# A Loop Phenylalanine Between a Lysine and a Proline

What should a binder do with a phenylalanine that sits on a surface loop, with a lysine just before it and a proline just after? That residue is the landmark of our site on the DUF6194 domain-containing protein, a bacterial protein. We approach it with a minibinder of 85 residues, changing a few side chains at a time. Every structure and every shift in binding discussed here is a model's forecast; none has been measured.

Target sequence: MTEDDITQHIIDMLGGGHFQVADDNTFFFHGADNKFPFATIVTKDHESDNASKLDRPGVFRLNIGVGKESFRALFGEQEPAGIDYAALDRLMPHPVYGKMHWVSVINPSDRTFETVKPLIAEAHNLAAARDKTR

Starting binder sequence: MKETEEEKKAFFKYYDKVEEAKTEEEAEEVFNNLSEEEKKLVKRYFYIAFILPGAAPFQYMPDENVKAEVFEELYDEAKEEMENQ

Here is the predicted structure of the unmutated complex.
């Protein structure tokens, strides 16, 4: 899966949402929200988020805000010691936002992306439900 | 811009209490009960870690939407304070 393939897949599912691009990062929003993306694609290390070593050519990290139940189903044991946050094609807790039920995958294969699609849909639905109750 | 360990600790201590809150009033009181110094630490970490990277990752199930409102208010306060200094 390329960055553009993933972006197009998420755009096709948004319906009435939107995305923003800043500094080669992409932020996907439900509706008119411009503060709390439900998914992001990042391509660079940041001082507060640098465990994934994203400053490698052609490397990007897809990040997805899933619910508590899905996060526990994916990672329900105690956090394993020694997570390699730079590993490609591995679904893992987000290096910074994992406590907030975000998951990450760096350069997912087509096979891994098929398992990620339902998580993206869930994240979008959580954002939509949040907006309806506001 | 780079966070300090003190700011990070203050934020996650605050966040843990918000996650334990069961009512809108409890979630709002967690922040309101912080000292003025703790509030500054929490806002600065929130800005550096979540607003600057463009990823403010607070998604909640519909029955926890009060927590989303608390974080929307924190977003606005942290952004205004940090960008207007």
């Amino acid at each position: 899966m390329t960055e553009d393939d993933i972006t197009q897949h998420i755009i096709d599912m948004l319906g009435g949402g939107h995305f923003q691009v800043a500094d080669d990062n992409t932020f996907f929003f439900h509706g008119a929200d411009n503060k709390f993306p439900f998914a992001t694609i990042v391509t660079k290390d940041h001082e507060s988020d640098n465990a994934s070593k994203l400053d490698r050519p052609g490397v990007f990290r897809l990040n997805i805000g899933v619910g508590k139940e899905s996060f526990r189903a994916l990672f329900g044991e105690q956090e394993p010691a020694g997570i390699d946050y730079a590993a490609l094609d591995r679904l893992m807790p987000h290096p910074v936002y994992g406590k907030m039920h975000w998951v990450s995958v760096i350069n997912p294969s087509d096979r891994t992306f098929e398992t990620v699609k339902p998580l993206i849909a869930e994240a979008h639905n959580l954002a939509a439900a949040r907006d309806k109750t506001r | 811009m780079k966070e300090t360990e003190e700011e990070k600790k203050a934020f996650f201590k605050y966040y843990d209490k918000v996650e334990e809150a069961k009512t809108e009033e409890e979630a709002e009181e967690v922040f309101n009960n912080l000292s003025e110094e703790e509030k500054k630490l929490v806002k600065r970490y929130f800005y550096i870690a979540f607003i600057l990277p463009g990823a403010a990752p607070f998604q909640y199930m519909p029955d926890e939407n009060v927590k989303a409102e608390v974080f929307e208010e924190l977003y606005d306060e942290a952004k205004e304070e940090m960008e207007n200094q």

The phenylalanine is the target's F36, between K35 and P37. Nearby lie a strip with Y97, K99, M100 and W102, and a helix with L126 and R130. The binder brings helix 1, helix 3, the loop after it, and helix 4. The best design so far is always called the template, and each variant is judged against it.

## The strip from Y97 to W102, and the edge at E47

Problem: In the template, the binder's loop residue P57 rests against the target's Y97 and W102, and its backbone hydrogen-bonds to W102. Y45, on helix 3, only grazes V96. What happens with Y45V + P57W?

Solution: This variant is predicted to be severely damaging, and the template stays. The model cannot place the binder reliably, so there are no new contacts to read. Tryptophan is far larger than proline, and may be too bulky here, though Y45V is not tested separately.

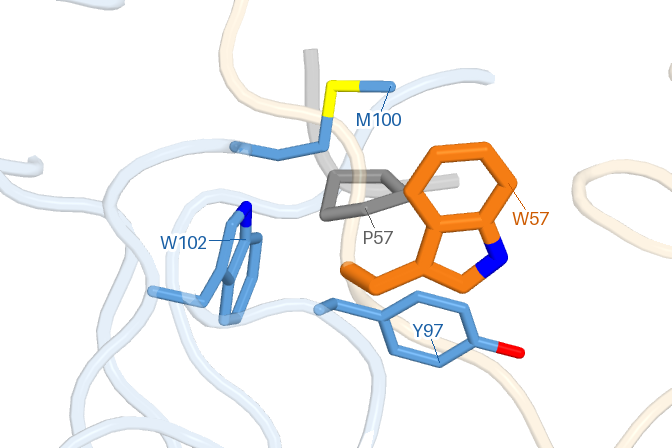
Close-up of P57W, with the old side chain gray, the new one orange, and the target's Y97, M100 and W102 blue. Only one of the repeated predictions is pictured each time, with dashes for its possible hydrogen bonds; the text follows the consensus of the predictions, so the two can differ.

Problem: A49, on the binder's helix 3, hydrogen-bonds to the target's Y97 through its backbone. A56, in the loop, touches F36, while K67, on helix 4, has no steady partner. Does A49K + A56G + K67V help?

Solution: The variant is predicted to bind more weakly, so the template is unchanged. Again no trustworthy placement emerges. One plausible factor is the charged lysine set beside the aromatic Y97, but three substitutions arrive together and none can be singled out.

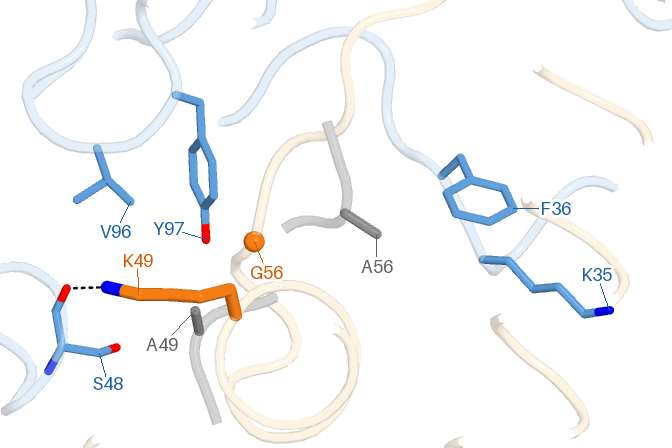
Close-up of A49K and A56G, with the target's K35, F36, S48, V96 and Y97.

Problem: At the binder's first residue, M1, the backbone hydrogen-bonds to the target's E47. K67 still touches nothing steadily. What do we expect from M1N + K67Y?

Solution: It is predicted to be damaging, and we keep the template. N1 has no steady contact with the target, and neither does Y67. The lost bond to E47 agrees with the weaker prediction but does not prove its cause.

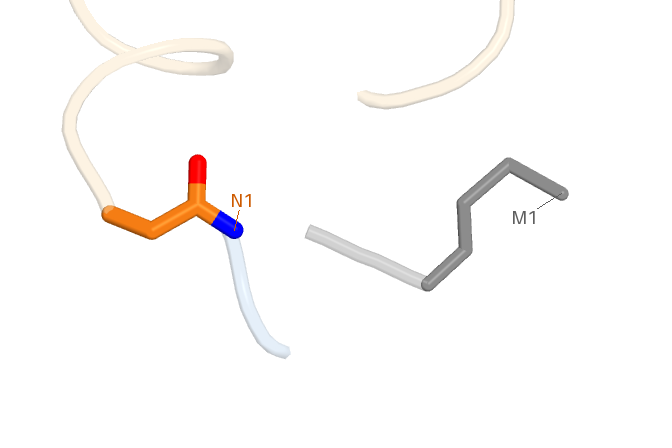
Close-up of M1N, with the old binder laid onto the new pose and no target residue close enough to be drawn.

Problem: Return to A49, whose backbone bonds to the target's Y97, and to its loop neighbor A55, which rests on the same tyrosine. What if both grow, as A49V + A55M?

Solution: This variant is predicted to be advantageous and becomes the template. V49 keeps the backbone bond. M55 reaches the target's F27 and T40 as well as Y97, P57 now meets M100, and the binder's E72 forms a salt bridge with K35. The longer nonpolar side chain at 55 probably covers more surface, although the pair is not separated.

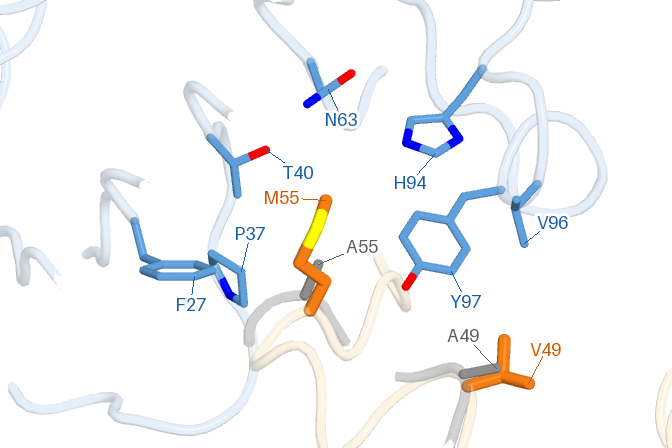
Close-up of A49V and A55M, with the target's F27, P37, T40, N63, H94, V96 and Y97.

## Helix 4, helix 1 and the loop between helices 3 and 4

Problem: The binder's P62 only brushes the target's A129. N65, on helix 4, lies against R130 and hydrogen-bonds to T133. Would acids serve better, as P62D + N65E?

Solution: No: the variant is predicted to bind much more weakly, and the template holds. The model finds no dependable arrangement. A negative charge near R130 ought to be welcome, so charge does not explain this result, and the cause stays open.

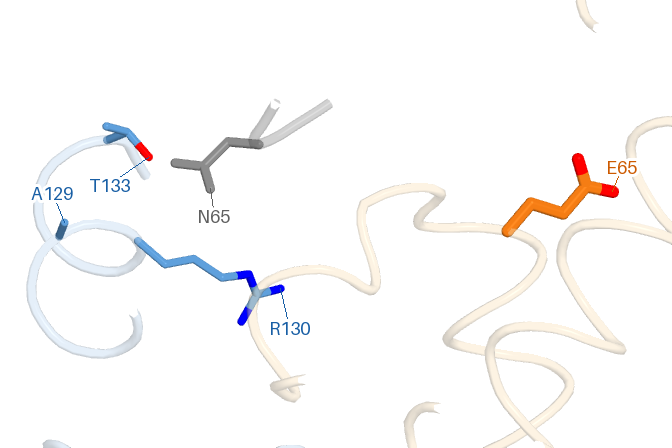
Close-up of N65E, with the variant laid onto the earlier design's pose and the target's A129, R130 and T133 shown.

Problem: On helix 1, the binder's F12 covers the target's K99 and M100. On helix 4, Y75 lies against K35. What does F12R + Y75I do?

Solution: A large loss is predicted, and the template remains. No reliable pose is available to inspect. Arginine would bring a positive charge towards the positive K99, a likely source of repulsion, but the change at Y75 may share the blame.

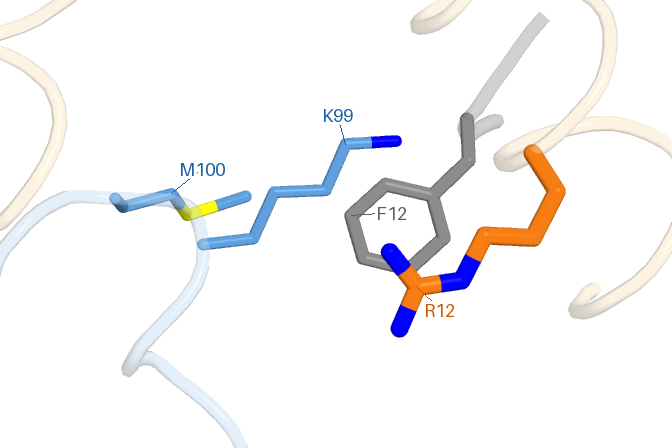
Close-up of F12R, with the target's K99 and M100.

Problem: V49 now holds the target's Y97 through a backbone hydrogen bond, while the binder's P53 skims F27 and Y97. Can both be trimmed, as V49A + P53A?

Solution: The trimmed variant is predicted to be highly damaging, so V49 and P53 stay in the template. A49 touches Y97 but loses the backbone bond, and A53 merely skims N25 and H46. M55 leaves F27 and T40; P57 swaps Y97 for F36, where the binder's F46 also arrives, and Y60 meets R130. The starting design made the bond with alanine at 49, so that residue alone cannot explain its loss.

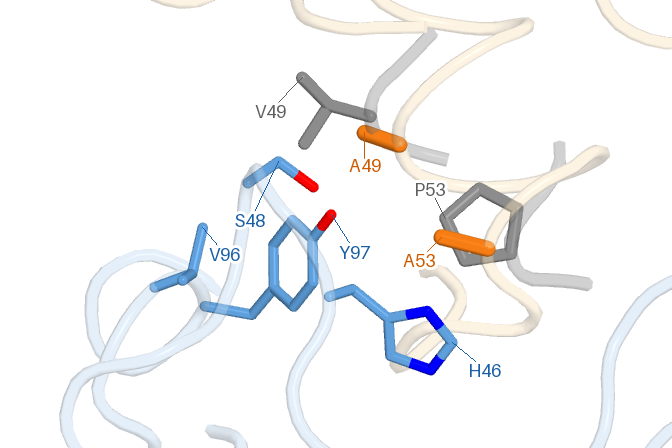
Close-up of V49A and P53A, with the target's H46, S48, V96 and Y97.

Problem: The binder's Q59 touches the target's F38, G65 and L126, and its side chain hydrogen-bonds to the backbone of A123. Y75 still lies against K35. What follows from Q59G + Y75E?

Solution: Binding is predicted to be far weaker, and the template is kept. The binder has no settled position in the model. Glycine has no side chain with which to replace glutamine's contacts, which probably matters, though Y75E was changed at the same time.

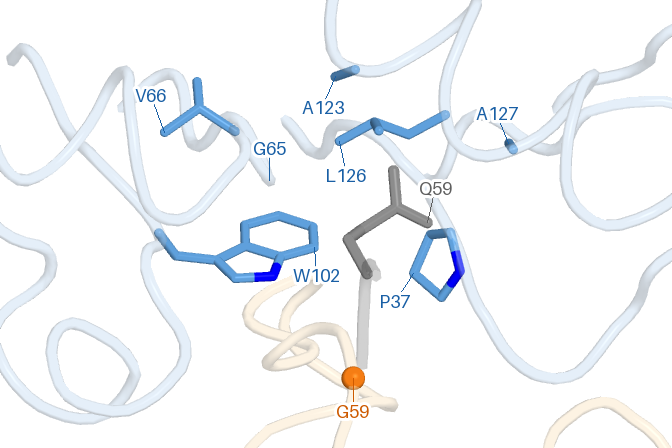
Close-up of Q59G, with the variant laid onto the earlier design's pose and the target's P37, G65, V66, W102, A123, L126 and A127 shown.

Problem: M61, in the binder's loop, sits on the target's L126. A68, on helix 4, touches R130. What might M61E + A68F bring?

Solution: The variant is predicted to bind more tightly and becomes the template. F68 covers both F36 and R130. E61 still touches L126, despite a like charge nearby at the target's E122. Elsewhere, the binder's E19 gains a salt bridge with K68, M55 meets P37, and A56 and K35 bond backbone to backbone, while E72 loses its salt bridge with K35. A large aromatic side chain at 68 plausibly suits F36, but the two substitutions are not tested apart.

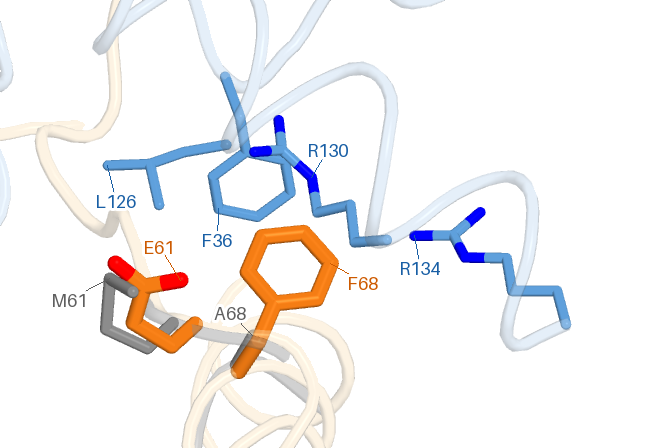
Close-up of M61E and A68F, with the target's F36, L126, R130 and R134.

Problem: The binder's G54 skims the target's F27, and Y75 now lies against both K35 and F36. Is alanine enough at each place, as G54A + Y75A?

Solution: The prediction is a heavy loss, and the template stands. A54 does settle on F27, but A75 touches nothing steadily, and M55 loses P37. Alanine is probably too small to do the tyrosine's work, though G54A could contribute.

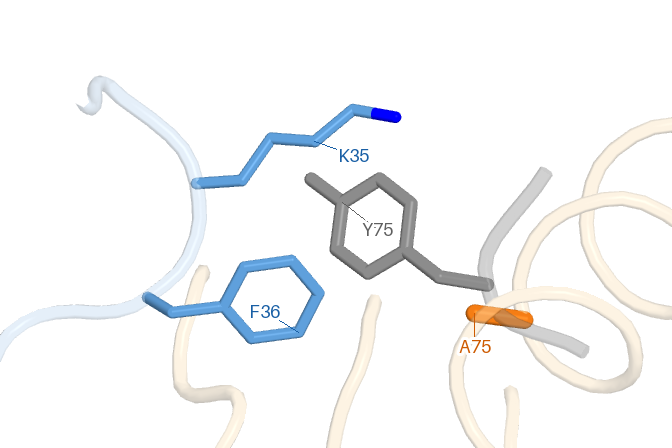
Close-up of Y75A, with the target's K35 and F36.

## Helix 1 over K99 and M100

Problem: F12 still covers the target's K99 and M100, while the binder's V66, on helix 4, has no steady contact. What do two acids do, as F12D + V66D?

Solution: They are predicted to be advantageous, and the template now carries both. D12 stays against K99 but gives up M100. Y15 now reaches K99 too, and the binder's D16 forms a salt bridge with it. Negative charge close to a lysine is a reasonable explanation; D66 still touches nothing, so its share is unknown.

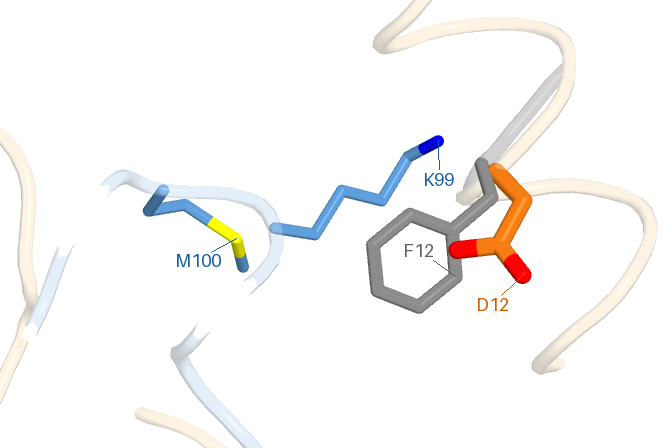
Close-up of F12D, with the target's K99 and M100.

Problem: F11 lies on the target's M100, and Y15 on both K99 and M100. How much does their exact shape matter, if we try F11L + Y15F?

Solution: The variant is predicted to be profoundly damaging, and the template is retained. The model offers no firm pose. Leucine lacks phenylalanine's ring and phenylalanine lacks tyrosine's hydroxyl, yet such modest changes do not readily account for so large a drop.

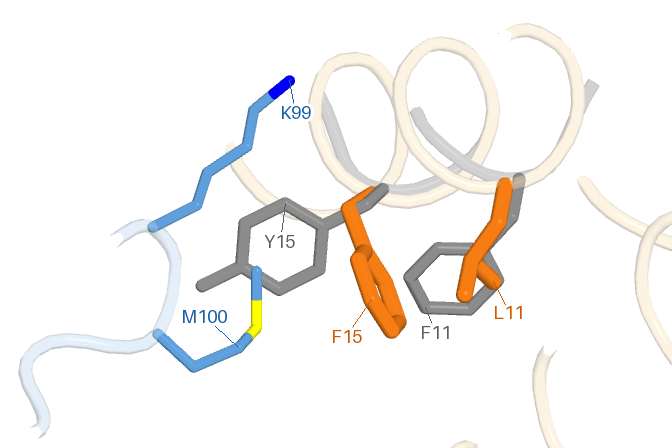
Close-up of F11L and Y15F, with the target's K99 and M100.

## The loop across G65, F36 and T40

Problem: The binder's E19 forms a salt bridge with the target's K68. Q59 touches F38, G65 and L126, and its side chain hydrogen-bonds to R130 and to the backbone of G65 and A123. What does E19Y + Q59M change?

Solution: It is predicted to bind more weakly, so the template is untouched. Y19 hydrogen-bonds to R72 and rests on H101; M59 covers F38, G65, W102, A123 and L126. D12 gains a salt bridge with K99, and E61 a hydrogen bond to the backbone of K68. Small contacts shift too: M55 leaves W102, E61 leaves L126, and P62 trades A129 for L126. Methionine cannot replace glutamine's hydrogen bonds, a likely cost, though E19's lost salt bridge may weigh as well.

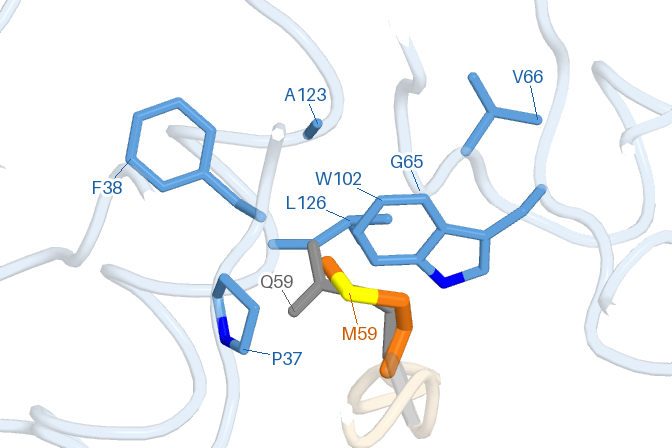
Close-up of Q59M, with the target's P37, F38, G65, V66, W102, A123 and L126.

Problem: A56 touches the target's F36 and shares a backbone-to-backbone hydrogen bond with K35. F58 covers F36 and M100. What becomes of A56F + F58K?

Solution: A severe weakening is predicted, and the template survives. F56 still meets F36, but the bond to K35 is gone, and K58 scarcely reaches W102. P57 leaves Y97 and W102, and E19 loses K68, while D12 gains a salt bridge with K99. Charged lysine is probably a poor stand-in for a nonpolar ring over F36 and M100, but A56F is not excluded as a cause.

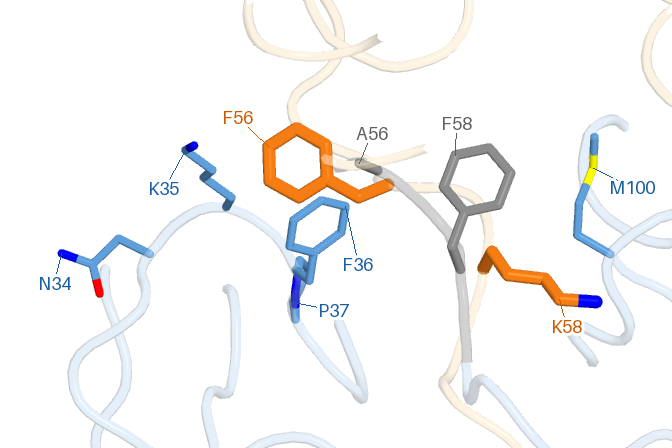
Close-up of A56F and F58K, with the target's N34, K35, F36, P37 and M100.

Problem: Three loop residues change together: M55G + P57H + F58L. M55 touches the target's P37, T40, Y97 and W102; P57 touches Y97, M100 and W102, with a backbone hydrogen bond to W102; F58 covers F36 and M100. Can the loop bear it?

Solution: The variant is predicted to be advantageous and becomes the template. G55 only skims F27, K35 and P37. H57 rests on T40, Y97 and W102, hydrogen-bonds to T40, and keeps the backbone bond to W102. L58 retains F36 and M100. V49 now lies on Y97, and E61 meets G67 and the backbone of K68 but leaves L126. M1 loses E47, and Q59 loses F38. Histidine, both aromatic and polar, may suit this mixed spot, though no substitution is isolated.

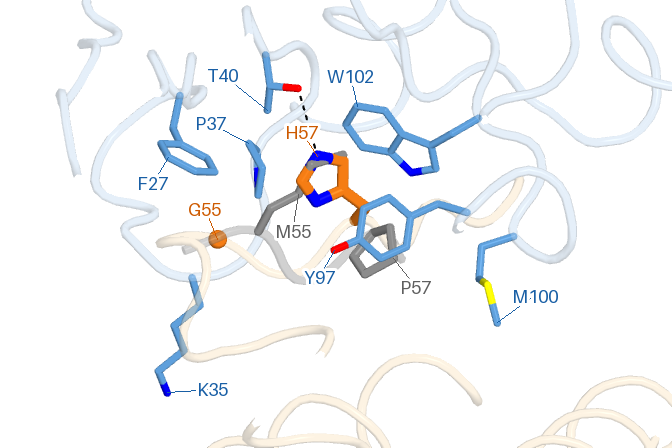
Close-up of M55G and P57H, with the target's F27, K35, P37, T40, Y97, M100 and W102.

## Y97, K35 and the ground beside R130

Problem: V49 both touches the target's Y97 and bonds to it through its backbone. Y75 lies on K35 and F36. What does V49K + Y75I do?

Solution: It is predicted to be gravely damaging, and the template is kept. No convincing pose results. A charged side chain replaces a nonpolar one beside Y97, a plausible fault, but isoleucine also removes the ring at 75.

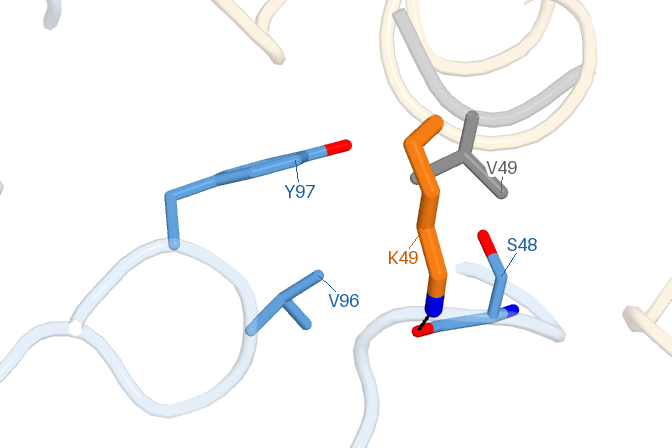
Close-up of V49K, with the target's S48, V96 and Y97.

Problem: The binder's Y60 just skims the target's L126, while F68 covers F36 and R130. What if a hydroxyl leaves one site and appears at the other, as Y60L + F68Y?

Solution: The exchange is predicted to be damaging, and the template does not change. Y68 keeps F36 and R130 and adds a hydrogen bond to D33; L60 skims L126 and R130. These contacts look no poorer than before, so they do not explain the result.

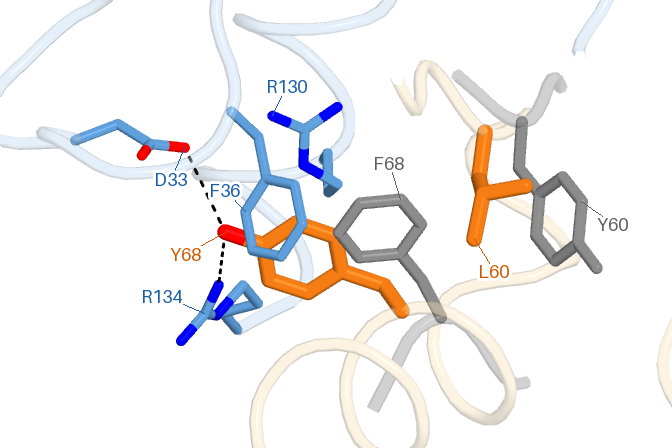
Close-up of Y60L and F68Y, with the target's D33, F36, R130 and R134.

Problem: A56 touches the target's F36 and bonds backbone to backbone with K35. E61 touches G67, and its side chain hydrogen-bonds to the backbone of K68 and E69. What does A56S + E61L do?

Solution: The variant is predicted to bind much more weakly, and the template stays. The whole pose shifts. S56 has no steady contact, while L61 lands on F36, G65, W102 and R130. M1 regains E47, H57 touches F27 but loses T40, V49 leaves Y97, and E64 hydrogen-bonds to the backbone of K68. Leucine cannot make E61's hydrogen bonds, which may contribute alongside A56S.

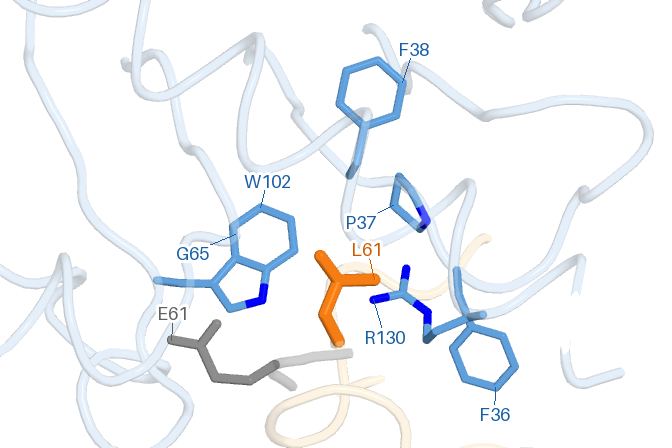
Close-up of E61L, with the old binder laid onto the new pose and the target's F36, P37, F38, G65, W102 and R130 shown.

## What this target wants from a binder

The best design overall is the template from M55G + P57H + F58L. Relative to the start it carries F12D, A49V, A55G, P57H, F58L, M61E, V66D and A68F, and it is predicted to bind far more tightly.

Final binder sequence: MKETEEEKKAFDKYYDKVEEAKTEEEAEEVFNNLSEEEKKLVKRYFYIVFILPGGAHLQYEPDENDKFEVFEELYDEAKEEMENQ

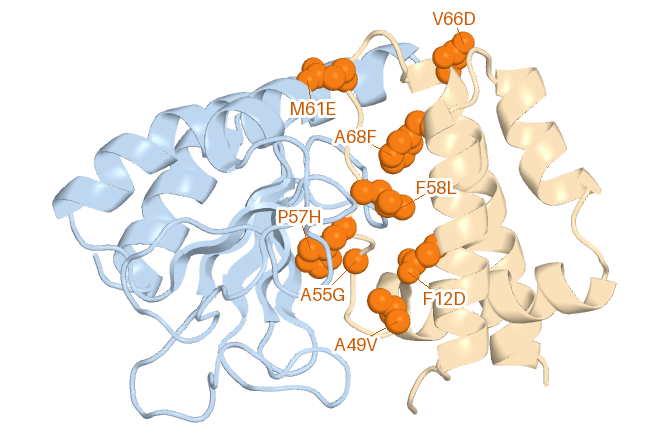
The whole final complex, with the target pale blue, the binder pale orange, and the side chains that differ from the start shown as orange spheres.

Around F36, the predictions favor nonpolar and aromatic cover: phenylalanine at 68, leucine or phenylalanine at 58, and tyrosine at 75. Isoleucine, glutamate and alanine at 75 all appear in strongly weakened variants, though always with a partner change. Alanine at 56 is the safest choice, since glycine, phenylalanine and serine each sit in a losing combination.

Over K99 and M100, they favor F11 and Y15 with acids at 12 and 16, and they warn against arginine at 12. Beside Y97 and W102, they favor valine at 49 and histidine at 57, and advise against lysine at 49 and tryptophan at 57. Position 55 remains unsettled, as methionine and glycine each belong to an improved variant.

Towards the R130 helix and K68, the predictions favor glutamine at 59, whose side chain can hydrogen-bond, and glutamate at 19 and 61. P62 and N65 are best left alone. The backbone bond from M1 to E47 seems dispensable, because the best design lacks it.

The broad lesson is to lay nonpolar and aromatic side chains on F36, M100 and Y97, and to set acids near K35, K68 and K99. Added positive charge is best avoided at this interface. Acids are no universal remedy either, as P62D + N65E shows. Most substitutions were tried in company, so these are leanings to test singly, not rules.